Scientist: A binder at this site on the glycerol-3-phosphate responsive antiterminator from Sutterella has to satisfy a loop's polar backbone while covering greasy side chains beside a partly charged helix.

The target: MTHCAQAGTLSPRTTEPLVVHKELAEVLANPVIAVVRSAEELAEALTSRVSAIEIRSGDLASLPALIDRVRAARKSVMLYPELIAGLGRDPAAIDFLCGYARPTAIVSTKKQILQKARACGLITIFQIFMIDTQAFETGIQTARRLDCDAVEIMPGAIPHIIREVSSQLPLPVLCAGLVKTEAEIHEVLKAGAQAVATSRRPLWFASSLREVAA

The starting nanobody: QVQLQESGGGLVQAGGSLRLSCAASEHTDSIDSMGWFRQAPGKEREFVAAINWKRRLVYYADSVKGRFTISRDNAKRTQYLQMSSLKPEDTAVYYCAASVRNGIIITESSVDYWGQGTQVTVSS

The two are predicted to dock like this:
């Protein structure tokens, strides 16, 4: 509680390796995450080397089949339940996901959704919108209280914000939005992001994961 | 081409400790995606731990969590697996593993280089 208030107690916790659960390690294995909004995009993403697919479109009826298809390709599924037609925007939607569809991870801005998802063993990713300084500060405080598994910053392609979030939270930081190029992927990863979620199809096939350099 | 060499295996009593070392060839300063696997006689090779040094992200198999720790030396040439509270079930040949894809966390299918293995035997 007080170790952030004193310079002498500010441990370089951001310099020690973050220990993560198996399912989160699988989501983060390739630092590029494909965001898909259609069956056609899903089919293309499944031919890439991404480790995780974030589903941001679709409906309740088709969701279990979509999740099964991703798992059959040995990839993880991240789900943003607020964007799925037919799912409610309350904790009851999580009962369906926990008992029936079983995505790997839930991404949400809603504390109640994340708390319920964590209680049933899903990986939880708290999304923080970077609208202004107050939203940022409130988001950080909420992330500390939620006991979530990771945070996702949106829009995320701002290296100094990534560094600040990484210094304040002992959690993996993901970035989403406004990444256009491979070079930008490298910049946000260098700043401390553990993954970049992107709907830009060419980036799913980017060579950002390079062979060992001389 | 990367070559990995494990050392530090041996015989130890249950409850004891052992530290395995993995030295890579002189091209190691750009290998960040590393890990450890093990294989007991007659069993499939299984995951033990993986780390990406640059991302500073580590994952341990449930069976070893809290007992095993990955670290490396300051020169970044040797990685270690510190094993404590050893059990007879930990008896296996231990393999160091690496991937040329330096931005990932390895899985068995993504391993590009395997060491030759070092035997660890835990007696009761």

How do they meet?

Colleague: All structures and outcomes here are computed, not measured. Numbering runs sequentially along each chain. In the binder's CDR2 loop, Arg56 and Val58 pair backbones with target Leu18 and Val20, while Leu57 and Tyr59 pack alongside. Binder Arg55 hydrogen-bonds to target Leu28, Ala29 and Gln194.

Scientist: Would the S99Y+V100A+R101I mutant bind less well than the start?

Colleague: No, about as well by prediction, so the start remains the running best. In CDR3, Ile101 rests against target Arg210, whereas Arg101 sat near the like-charged target Arg49. But the pose shifts and binder Ile105 loses its backbone bond to target Ala29, so gains and losses may cancel.

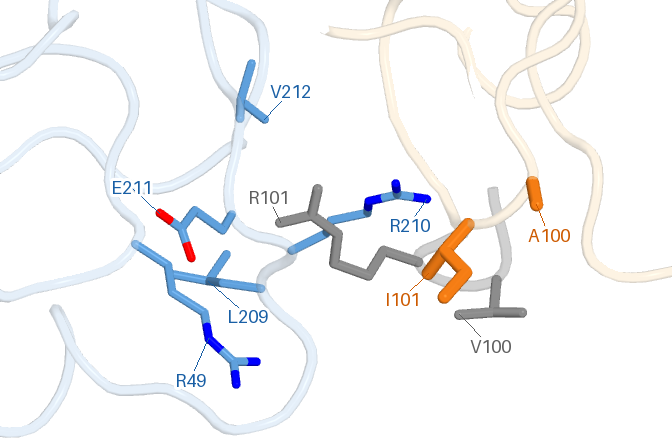
R101I and V100A near target Arg49, Arg210 and Glu211, with old side chains gray, new ones orange and target residues blue. These views use one predicted model apiece and draw its polar contacts as dashes; the text counts only contacts that most of the models share.

Scientist: I'm tempted to drop Y59F. Would I miss a better binder?

Colleague: No, drop it; predicted binding declines. The ring, minus its hydroxyl, still touches target Lys22 and Ala25 and adds His21, so the contacts don't explain the decline.

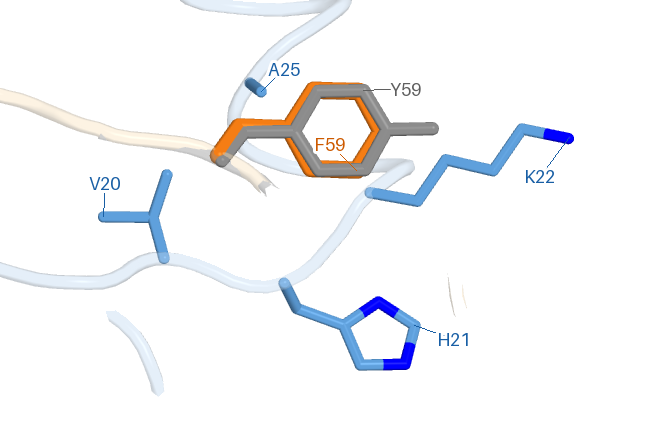
Y59F beside target His21, Lys22 and Ala25.

Scientist: Is R55F+G103Y+I104F predicted to be an improvement?

Colleague: No, a large step backward, with no reliable pose. Phenylalanine cannot make binder Arg55's side-chain hydrogen bonds, though the two new CDR3 rings, at positions that only grazed target Ala29, may also contribute.

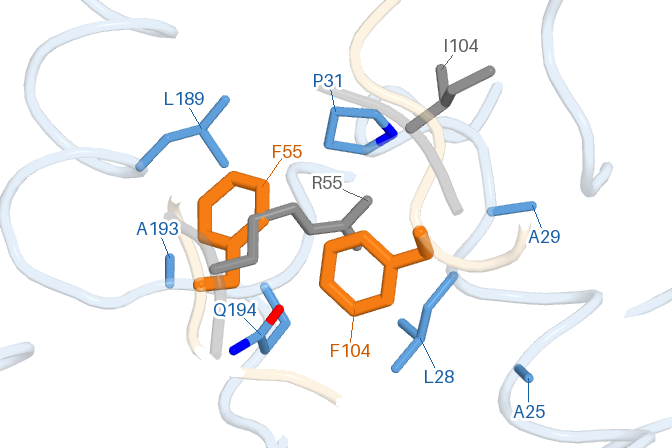
R55F and I104F laid onto the earlier pose, near target Leu28, Ala29 and Gln194.

Scientist: Does R56Y+L57Q+I105S reduce the binder's hold?

Colleague: Yes, the predicted hold drops sharply, and its placement becomes uncertain. Binder Leu57 lay against target Leu18, Val20 and Leu28, where polar glutamine probably fits poorly, but any of the three could be responsible.

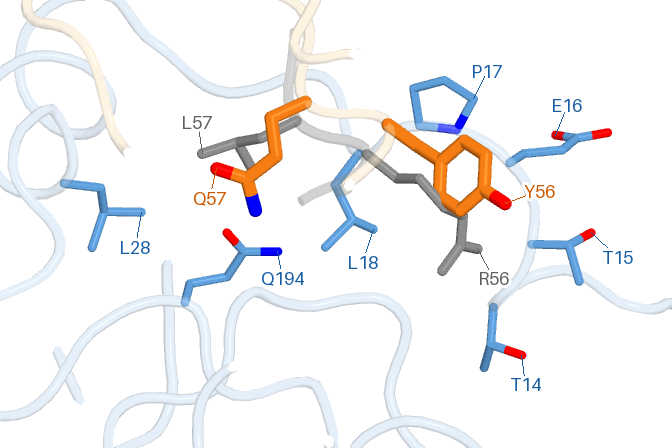
R56Y and L57Q laid onto the earlier pose, near target Thr15, Leu18 and Leu28.

Scientist: Would S30L+V58L+Y59F be a gain or a loss?

Colleague: A large predicted loss. Binder positions 58 and 59 keep their partners and position 30 in CDR1 still has none, although Arg55 loses its bond to target Ala29. Y59F is unfavorable alone, but the contacts hardly account for so big a fall.

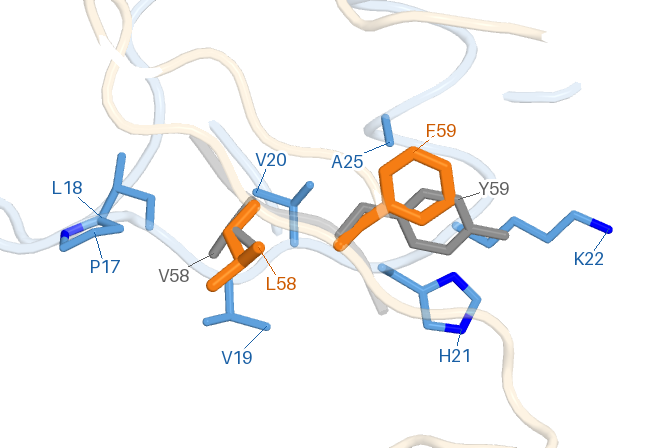
V58L and Y59F beside target Pro17, Val19 and Lys22.

Scientist: If we introduce I106L, should we expect improvement?

Colleague: Yes, improvement is expected, and this becomes the running best. Neither isomer at this CDR3 position steadily touches the target, so the effect may be indirect. Binder framework residues Phe47 and Lys65 now reach target Lys22 and His21 respectively, and binder Arg101 no longer sits near target Arg49.

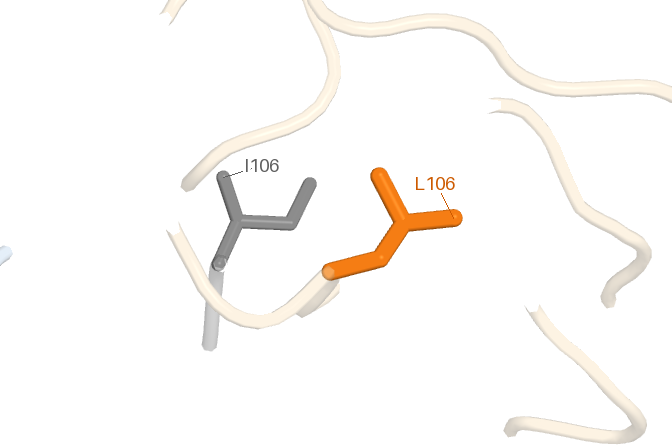
I106L, with no target residue close enough to draw.

Scientist: Would R55M+R56T+V58Y bind less well than this running best?

Colleague: Yes, far less well by prediction, with no dependable pose. Both binder arginines hydrogen-bonded to target backbone, which their replacements probably cannot reproduce. Tyrosine may also be too bulky where Val58 met target Pro17 and Val19.

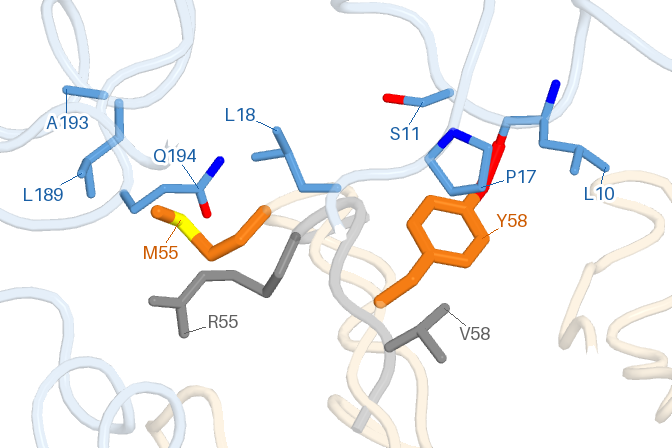
V58Y and R55M with target Pro17, Leu18 and Gln194.

Scientist: Would skipping R55Q+L57D+V58D mean missing a better binder?

Colleague: No, predicted binding falls steeply, and no convincing arrangement emerges. Binder Leu57 and Val58 covered target Pro17, Leu18 and Val19. Burying two carboxylates there would likely strip away their water without supplying charged partners.

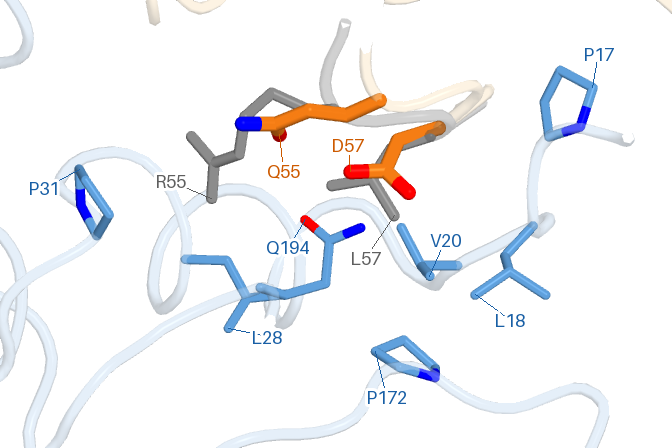
R55Q and L57D laid onto the earlier pose, near target Leu18, Leu28 and Gln194.

Scientist: Does R56S+L57V+Y59F improve on the running best?

Colleague: No, it is a big predicted step backward, with the pose unresolved. Shorter side chains may lose binder Arg56's reach to target Thr14 and Leu57's fit against target Leu18, compounding Y59F.

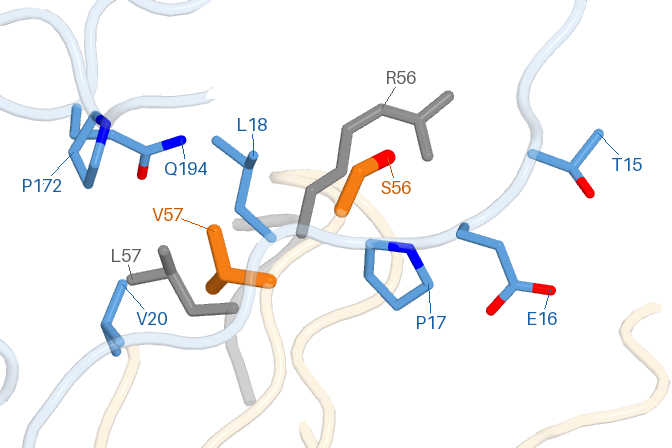
R56S and L57V with target Thr15, Leu18 and Gln194.

Scientist: Does S30D+W53L+S99A loosen the hold?

Colleague: No, the predicted hold becomes firmer, and all three join I106L in the running best. These positions, one per CDR, have no steady target contact before or after. Binder Lys54 newly touches target Ala213, perhaps through loop adjustment, but no single mutation can take the credit.

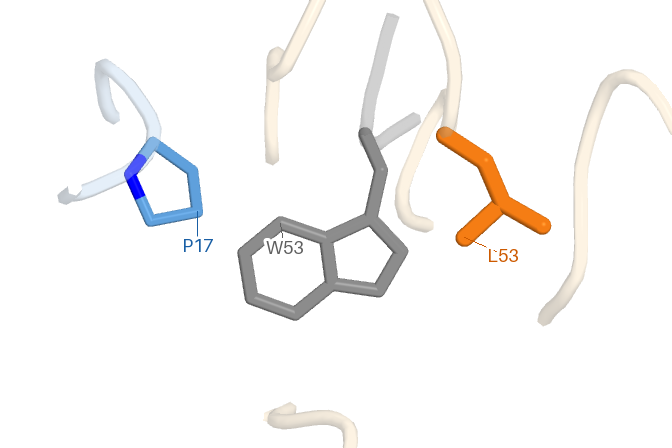
W53L near target Pro17.

Scientist: Is R56S+Y59K+I105V a gain or a loss?

Colleague: A heavy predicted loss, without a trustworthy pose. Binder Tyr59 and Ile105 both lay against target Lys22 and Ala25. Lysine may be repelled there and valine may cover less, while serine gives up binder Arg56's long reach.

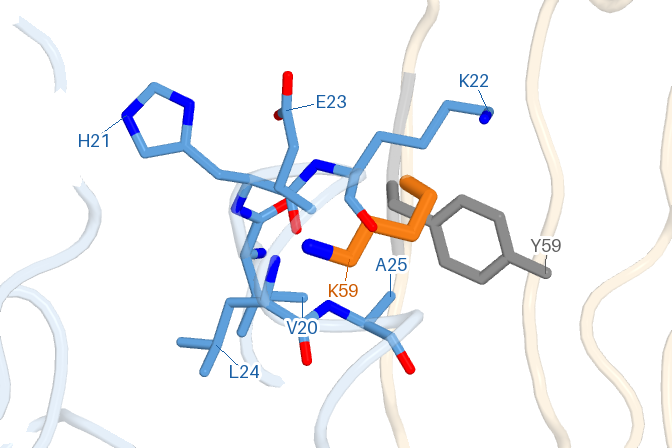
Y59K laid onto the earlier pose, beside target Val20, Lys22 and Ala25.

Scientist: Should we expect K54I+A99S+I105P to improve the binder?

Colleague: No, expect a large decline. The pose shifts, and binder position 54 trades target Ala213 and Ala214 for Leu189. Binder Pro105 loses Ile105's packing along the target helix, possibly because proline constrains the CDR3 backbone.

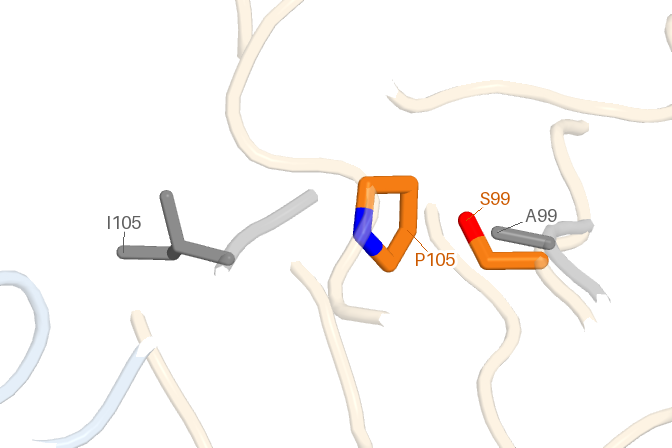
I105P and A99S, with the old binder laid onto the new pose and no target residue close enough to draw.

Scientist: Would L57I+V58D+Y59F bind less well?

Colleague: Yes, much less well by prediction, and in a different pose. Binder Asp58 keeps the backbone bond to target Leu18 but loses that to Val20, along with valine's packing against target Pro17 and Val19. Charge on that nonpolar patch is a plausible contributor.

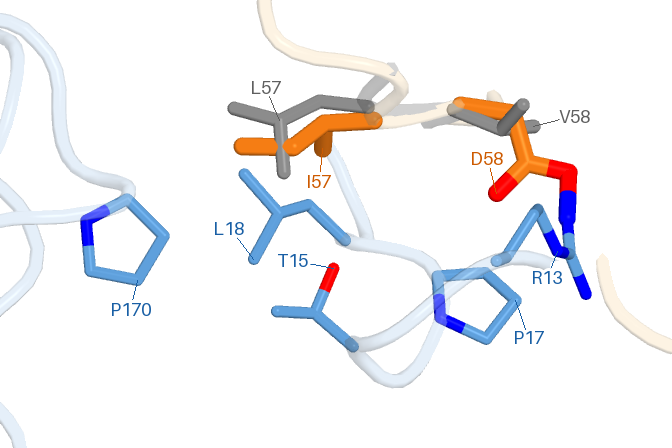
V58D and L57I, with the old binder laid onto the new pose, near target Pro17, Leu18 and Pro170.

Scientist: I'm tempted to drop D32S+N52S+S110D. Would I miss a better binder?

Colleague: Yes, keep it; it is predicted to bind better and becomes the running best. None of these CDR positions steadily contacts the target, before or after. Binder Ile104 gains packing against target Ala25 and Ala29, and binder Leu106 against target Lys22. That may outweigh lost CDR2 contacts, including Arg55's bond to target Ala29.

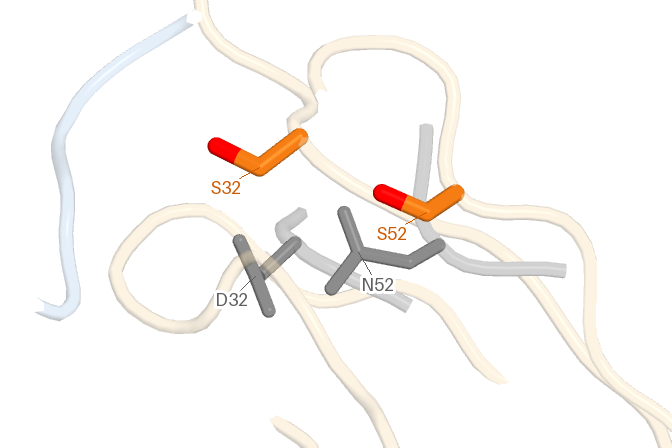
D32S and N52S, with no target residue close enough to draw.

Scientist: Is R56L+L57V+V58A predicted to be an improvement?

Colleague: No, a major setback. Backbone pairing survives, but the binder's small Ala58 loses target Val19. The pose shifts, and binder Arg55 swaps the backbone of target Leu28 and Gln194 for Ser166 and Leu169. Pairing alone seems insufficient.

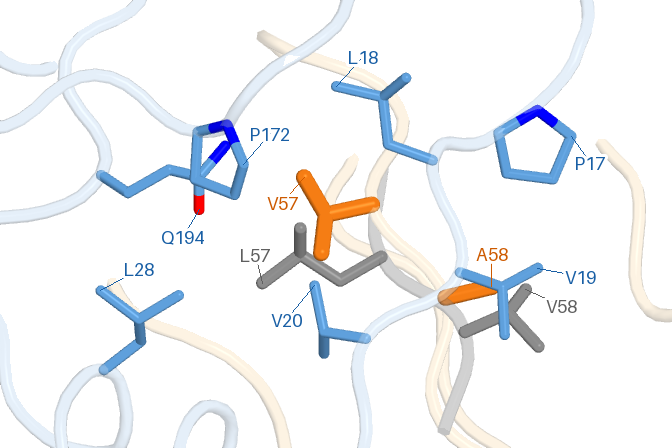
V58A and L57V beside target Pro17, Leu18, Val19 and Val20.

Scientist: Does R55S+R56H+I104R weaken the hold?

Colleague: Yes, the predicted hold is greatly reduced. Binder positions 55 and 56 keep their own backbone bonds but lose side-chain bonds to target Leu28, Gln194 and Thr14. Binder Arg104 touches target Glu26, which apparently does not compensate.

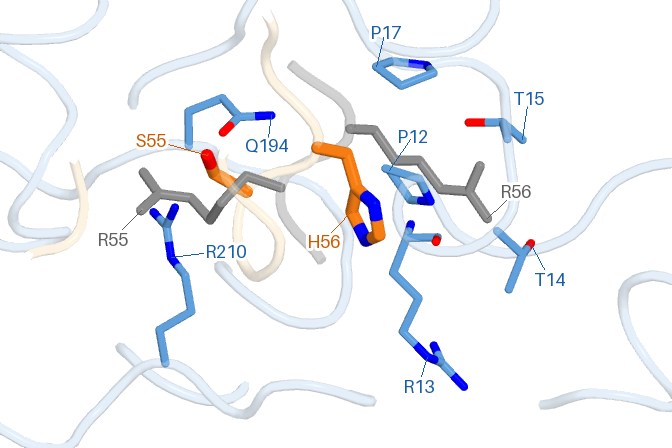
R55S and R56H with target Thr14, Thr15 and Gln194.

Scientist: Would R55Y+R56D+L57N be a gain or a loss?

Colleague: A severe predicted loss, with no credible pose. Aspartate cannot donate binder Arg56's hydrogen bond to target Thr14, and the other two mutations may disturb the fit around target Gln194.

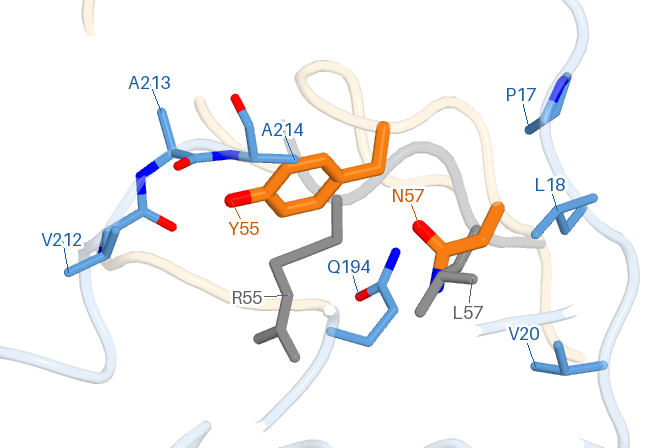
R55Y and L57N laid onto the earlier pose, near target Leu18, Val20 and Gln194.

Scientist: Which design is best overall?

Colleague: The one carrying S30D+D32S+N52S+W53L+S99A+I106L+S110D, predicted to bind far better than the start, with a confidently modelled interface.

Its sequence: QVQLQESGGGLVQAGGSLRLSCAASEHTDDISSMGWFRQAPGKEREFVAAISLKRRLVYYADSVKGRFTISRDNAKRTQYLQMSSLKPEDTAVYYCAAAVRNGIILTESDVDYWGQGTQVTVSS

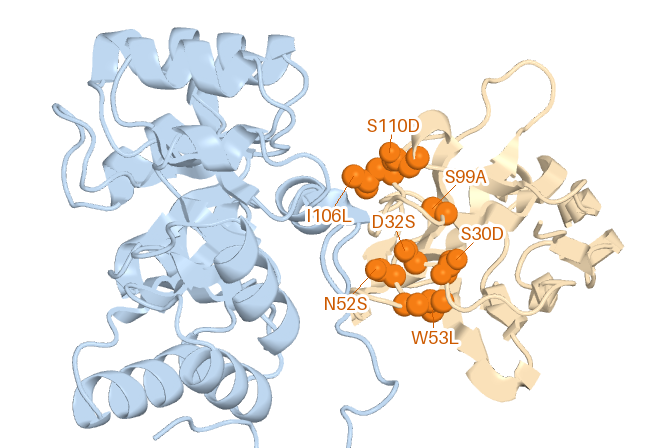
The final complex, with the target pale blue, the binder pale orange and side chains that differ from the start as orange spheres.

Scientist: What does this target want from a binder?

Colleague: The predictions favor a CDR2 backbone paired with target Leu18 and Val20. They favor long hydrogen-bond donors at binder Arg55 and Arg56, nonpolar side chains at Leu57 and Val58, and tyrosine over phenylalanine at 59. Along the target helix, binder Ile104 and Leu106 supply aliphatic packing, supported by the Phe47 ring and a Lys65 hydrogen bond.

They argue against shortening side chains at binder positions 55 to 58, putting polar groups at 57 or 58, or placing proline at 105, though those warnings all come from combined mutations. Every predicted gain comes from positions without steady target contact when mutated, which favors preserving the CDR2 contacts and varying the residues around them.